# Tuning a minibinder against a Microbacteriaceae metal-binding protein

Target, a Microbacteriaceae metal-binding protein or one domain of it: MADKNPYLINVRDLLRQPGEQRERDLVFDNPEKLGEGLAWVPVGREISIHLRLEVIHEGILISGEVSTVADAQSARTLTDFELPLEVDFQELFAYPSEDPFDYEVQGDHVDLEQVVRDAVVLSLPFQPEMPGEPEEVELADGITLVLADDEAEAPLDERWAALGQLREQTDVPREER

Starting 76-residue minibinder: SREEREALMEIVEEYRRFPDDHFRIQVLLLKFYRKYEKNFRDREEILRFIREFLSQYVPERDVEEYMFNLAAVVSQ

Folding the sequences together gives this model.
Amino acid sequence: MADKNPYLINVRDLLRQPGEQRERDLVFDNPEKLGEGLAWVPVGREISIHLRLEVIHEGILISGEVSTVADAQSARTLTDFELPLEVDFQELFAYPSEDPFDYEVQGDHVDLEQVVRDAVVLSLPFQPEMPGEPEEVELADGITLVLADDEAEAPLDERWAALGQLREQTDVPREER
Amino acid sequence: SREEREALMEIVEEYRRFPDDHFRIQVLLLKFYRKYEKNFRDREEILRFIREFLSQYVPERDVEEYMFNLAAVVSQ
């Protein structure tokens, strides 16, 4: 069962019992690469989902918190890194009816594959940036001098602020520009 | 058609209200794609329609990101 479709959840004990609520955890290895750009979740990467299921008259309202780790390449420096992902979803899985719902309960099961895949892929950054990277990739002469010294230098914070200012301004540093 | 354009205009209005909430806009575009894809010849046609419409109202950097993510989702 889990080997074929790890997204499939048995909900027989909840069907048509309005007011019932359950929490469940899913942990499985990702069966199919998610994402096609500079960030993706590879096959075999662990995916964890914390679910809250609430039965209402129309079906089962499912809230999920998805946690996994993407592989990414920094768009600025081309450095490979891992990118922790946490993304939420909430969707109604309706009992079969005449009403048009995006998701339906399938017999005694719900299939989370599409909703989880959509949430994860949409959360992937178009242009990944590794945490702690400088906002600009150019010579940082002033920062180099401060970083070569020691831990307790307040100028480091001020220099990072100045670097951020360069990114946001049309002003050119006095050297060339 | 008019219905598709009106639906996309509603997404543009949502963008104007919440321009930094890119995930929200991306979800809305995905829901639009799936609701209206049968009205288009193929995937390329509907994606081009969306891109051309958004380009009239949304900065190109954001359009580029939205269209990349949308294409990635619908091609999986």

The site centred on a target helix carrying Asp118, Val121 and Leu122, flanked by a strand around Val87 and a loop bearing Phe126. The binder met it with helices 2 and 4. All structures were computed, and each effect came from comparing predicted interfaces rather than from measurement. The best design at each stage served as the reference.

## Charged residues around the site

Round 1, R61I, underperformed in silico. The binder's Arg61, on helix 4, had only grazed target Gln127, yet the isoleucine variant could not be placed reliably. So faint a contact did not explain the loss.

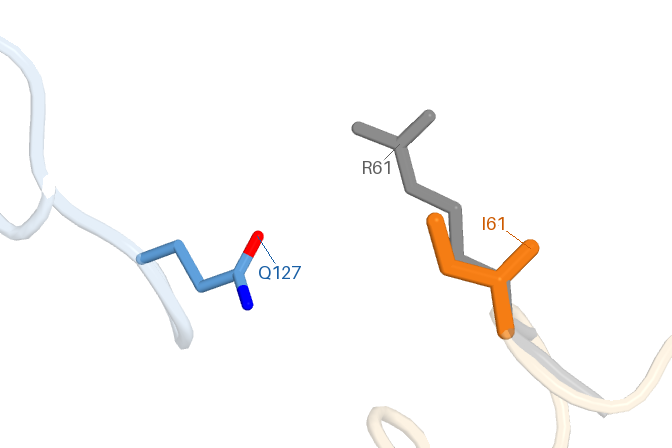
R61I laid onto the earlier pose near target Gln127, with the old side chain gray, the new one orange and target residues blue. Only one of the repeated predictions is pictured each time, with dashes for its possible hydrogen bonds; the discussion ignores those that don't recur across predictions.

In round 2, E65Q brought a predicted gain and became the reference. Binder Gln65 touched target Phe126 more lightly than the glutamate had, while Gln26 on helix 2 gained a hydrogen bond to the target's Leu122 backbone. Shedding a negative charge may have helped against this acidic protein.

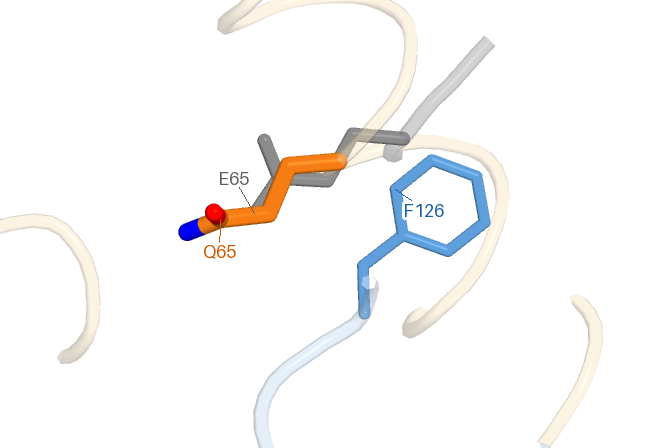
E65Q beside target Phe126.

Round 3's K31R was predicted to impair binding. Binder Lys31 had formed salt bridges with target Glu91 and Asp102, whereas arginine left the pose uncertain. The charge was preserved, so the bulkier, flatter guanidinium group perhaps fitted those carboxylates less well.

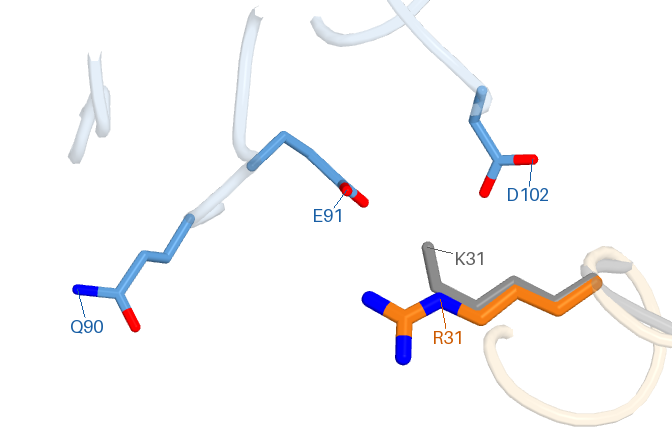
K31R laid onto the earlier pose, with target Gln90, Glu91 and Asp102.

## The Val121–Leu122 surface

Round 4 combined Q26E+E64K+V73I, for a large predicted loss and no dependable pose. In the binder, Gln26 had bonded to the target's Leu122 backbone, Glu64 had skimmed Phe126, and Val73 had rested on Val121 and Leu122. Glutamate cannot normally donate a hydrogen bond as glutamine can, a possible cause, but the three effects were inseparable.

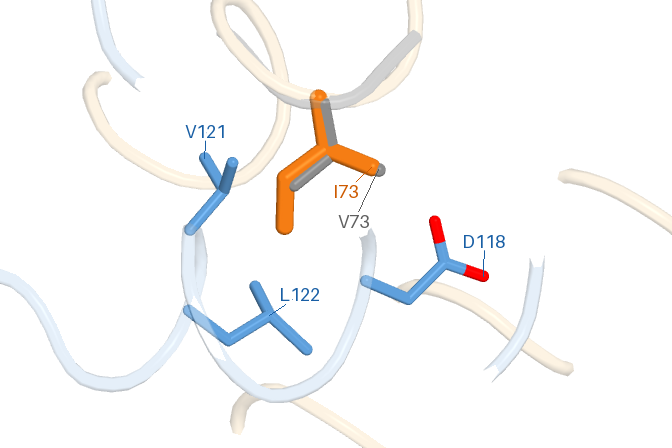
V73I laid onto the earlier pose, with target Asp118, Val121 and Leu122.

E60D+Q65R+N69F, in round 5, also underperformed badly in silico, with no credible placement. Binder Glu60 had lacked a steady partner, Gln65 had brushed target Phe126, and Asn69 had lightly touched Leu122 and Leu124. A phenyl ring at 69 might have crowded that spot, though it was never tried alone.

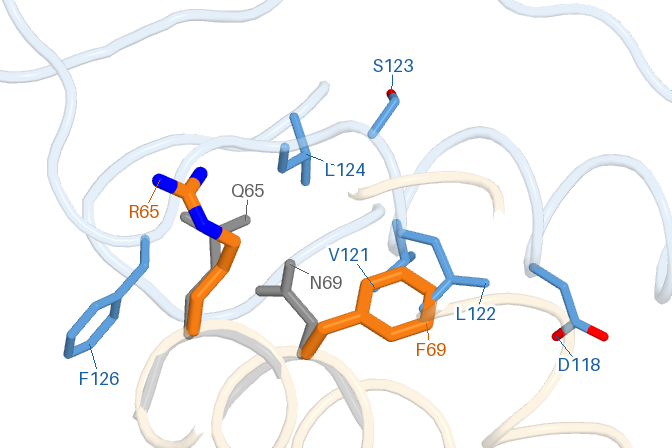
N69F and Q65R laid onto the earlier pose, with target Val121, Leu122, Leu124 and Phe126.

Round 6, V73A, left predicted binding essentially unchanged and was not kept. Alanine barely reached target Val121 and Leu122, where the binder's valine had sat snugly, suggesting that this hydrophobic contact contributed little.

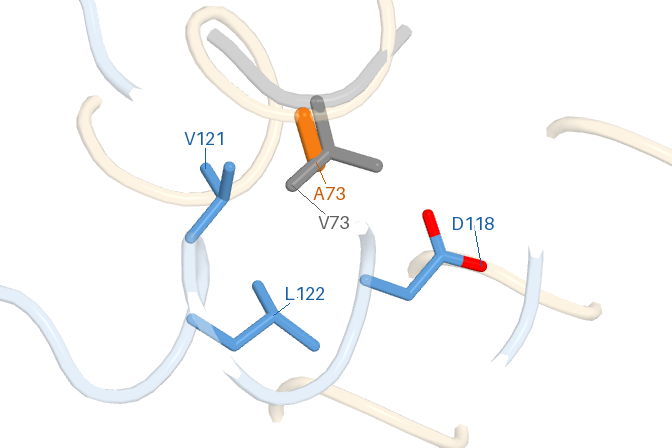
V73A opposite target Asp118, Val121 and Leu122.

## The acidic patch and the start of helix 4

K31Q produced a large predicted loss in round 7, and the pose became unreliable. Neutral glutamine could not reproduce the binder lysine's salt bridges to target Glu91 and Asp102. Together with K31R, this suggested that both charge and shape mattered here.

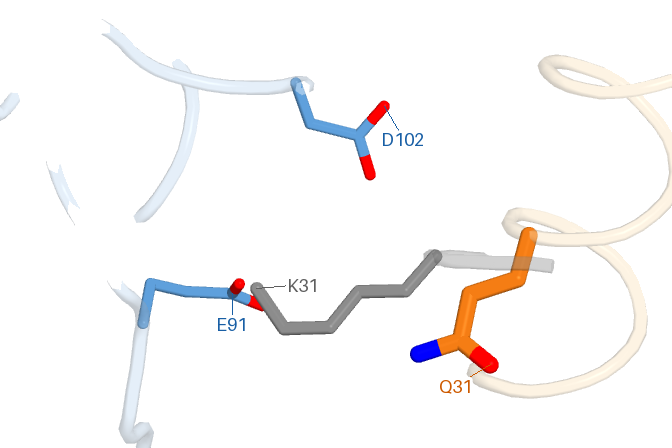
K31Q facing target Glu91 and Asp102.

Round 8, K31Q+E60L, underperformed in silico, though less severely than K31Q alone. The binder again gave up its bridging lysine, while Glu60 had no regular contact to lose. Leucine may have softened the loss, but neither variant had a trustworthy pose to show how.

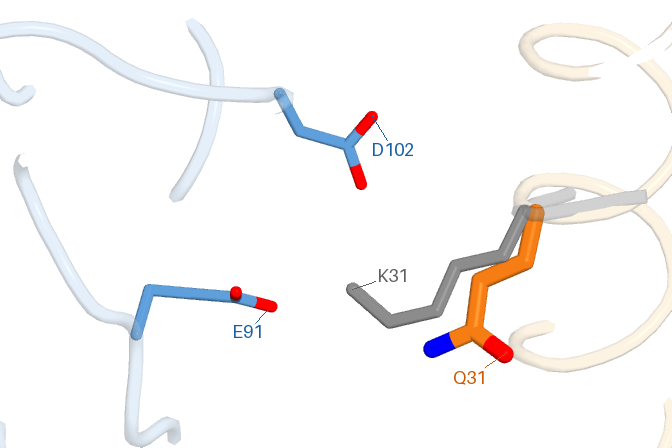
K31Q from the double substitution, with target Glu91 and Asp102.

In round 9, E60Q+R61H+Q65V was predicted to impair binding sharply, again without a settled pose. Binder Glu60 and Arg61 had no consistent partners in the reference, and Gln65 only grazed target Phe126, so the contacts offered little explanation. Valine's poor helix propensity was one possibility.

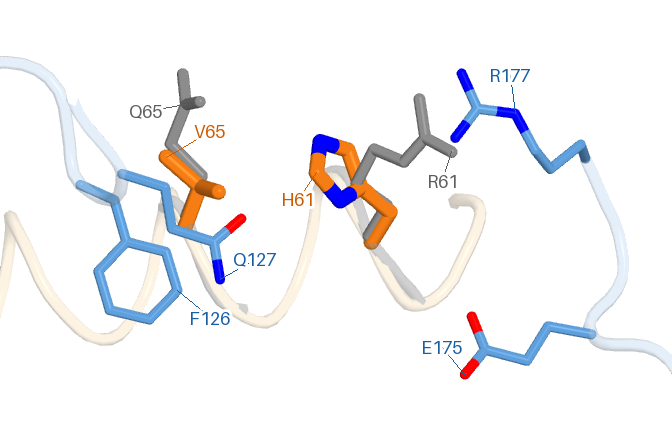
R61H and Q65V laid onto the earlier pose, with target Phe126, Gln127, Glu175 and Arg177.

## Phe126 and the helix 2 face

F68H made no appreciable difference in silico in round 10, so the reference stayed. The binder's histidine lay against target Phe126 just as phenylalanine had. A smaller, more polar ring apparently served equally well.

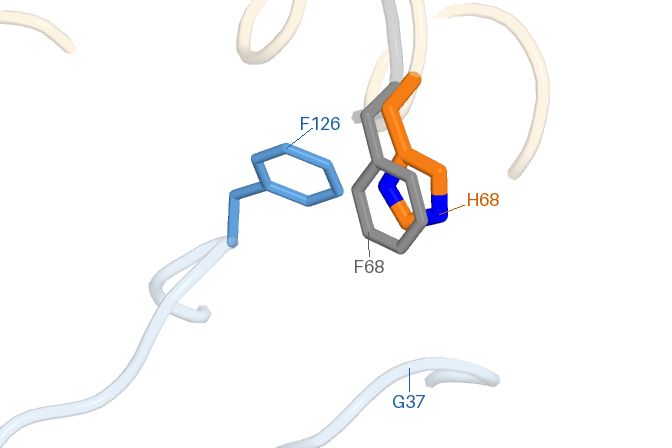
F68H near target Gly37 and Phe126.

Round 11's E64I gave a predicted loss. Binder Glu64 had lightly touched target Phe126, but the pose shifted and Ile64 settled against Trp160. A hydrophobic group at this edge may have favored a competing placement.

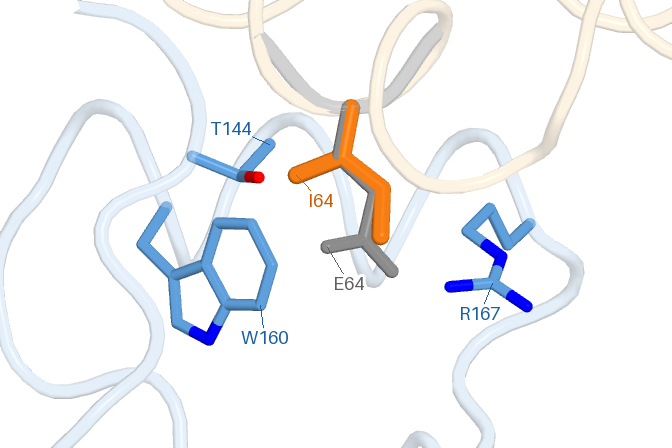
E64I with the old binder laid onto the new pose, near target Thr144, Trp160 and Arg167.

Round 12, F23M+Q26K+F68H, outperformed the reference by a wide margin in silico and replaced it. On helix 2, Met23 kept phenylalanine's contacts with target Ala119, Leu122 and Ser123 but gave up Val87. Lys26 retained the packing and backbone hydrogen bond at Leu122, and His68 stayed on Phe126. The binder's unchanged Asn69 now nestled against Leu122 and hydrogen-bonded to the backbone of Val121 and Leu124.

Since F68H alone had been neutral, the gain probably involved position 23, position 26 or both. Flexible methionine may have let the helices seat better, and lysine added a charge complementary to the target.

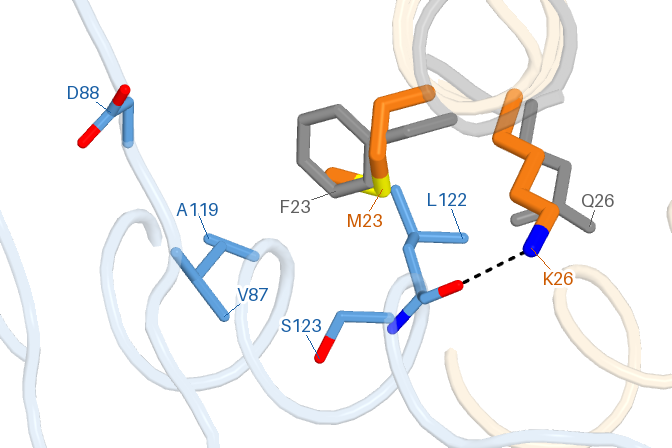
F23M and Q26K with target Val87, Asp88, Ala119, Leu122 and Ser123.

V27R+L70V was predicted to improve binding in round 13 and was carried forward. Binder Val27 had barely reached target Glu91 and Leu122, whereas the long Arg27 hydrogen-bonded to the Asp88 backbone. Val70, like the leucine before it, only skimmed Leu122. Elsewhere in the binder, His68 gained a bond to the target's Glu36 backbone, Gln65 closed onto Phe126 and Val73 onto Asp118, while Lys31 lost its salt bridge to Glu91. Arginine's new bond was a plausible contributor, but neither substitution was tested alone.

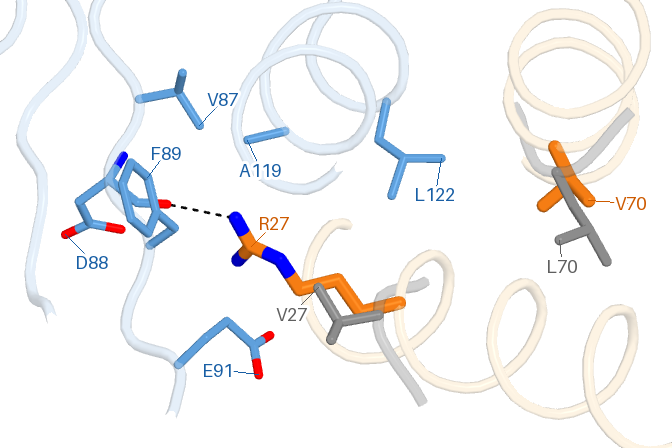
V27R and L70V with target Val87, Asp88, Phe89, Glu91 and Leu122.

Round 14, R61Q+E64Q, came out level in silico and was not adopted. Binder Gln61 brushed target Glu176, where arginine had no lasting partner, and Gln64 leaned on Phe126 as glutamate now did. This pair of charges seemed dispensable when both replacements were polar.

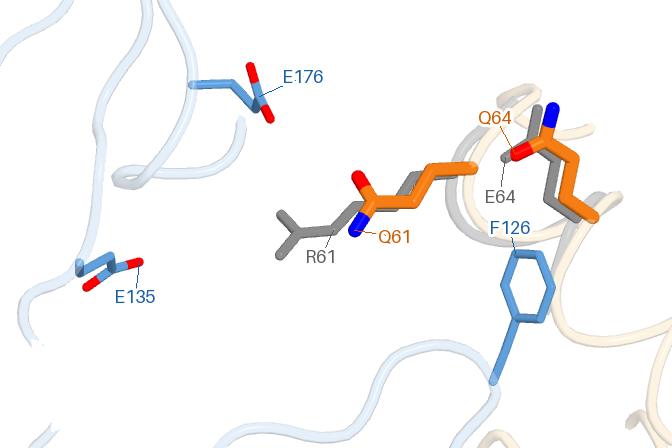
R61Q and E64Q with target Phe126, Glu135 and Glu176.

With L30I+E64F+A72G, round 15 showed a large predicted loss. The pose shifted, moving binder residue 30 from target Asp118 to Leu122 and residue 64 from Phe126 to Gly164. Gly72 kept alanine's faint contact with Val121 but not with Glu36, and His68 lost its bond to the Glu36 backbone. The shift echoed E64I, although glycine or β-branched isoleucine could also have weakened the helices.

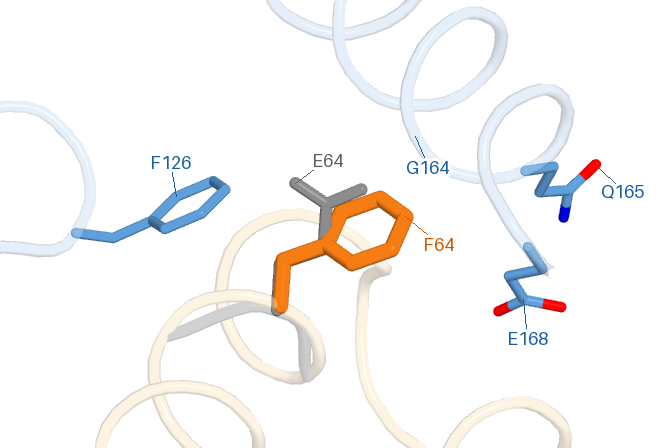
E64F with the old binder laid onto the new pose, near target Phe126, Gly164, Gln165 and Glu168.

## What the target wants

The best design came from round 13 and carried F23M+Q26K+V27R+E65Q+F68H+L70V. It far outperformed the start in silico, with a confidently modelled interface.

Its sequence: SREEREALMEIVEEYRRFPDDHMRIKRLLLKFYRKYEKNFRDREEILRFIREFLSQYVPERDVEQYMHNVAAVVSQ

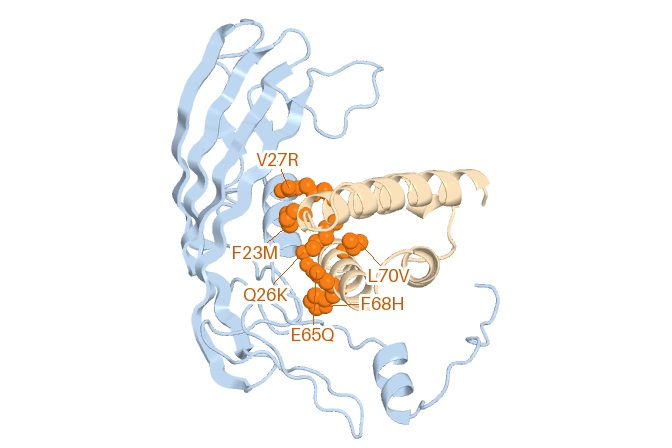
The final complex, with the target pale blue, the binder pale orange and side chains differing from the start as orange spheres.

The predictions favored a binder that surrounded target Leu122 and hydrogen-bonded to the nearby backbone. On helix 2, that meant flexible, hydrophobic Met23 and long, basic donors at 26 and 27, reaching the target's Leu122 and Asp88. Binder Leu30 and Arg34, present throughout, covered target Asp118 with packing and a salt bridge.

On helix 4, the favored pattern was a small amide at 69 for the target's Val121 and Leu124 backbone, with a polar residue at 64, neutral Gln65 and a ring at 68 against Phe126. Binder His68 and Ser75 also bonded to target Glu36, while position 73 tolerated valine or alanine.

The predictions argued against hydrophobic residues at binder position 64 and isoleucine at 61. They also favored keeping Lys31, although its replacements were tested only before its Glu91 bridge disappeared. Glu26, Phe69 and Gly72 deserved caution too, but each appeared only within a losing combination.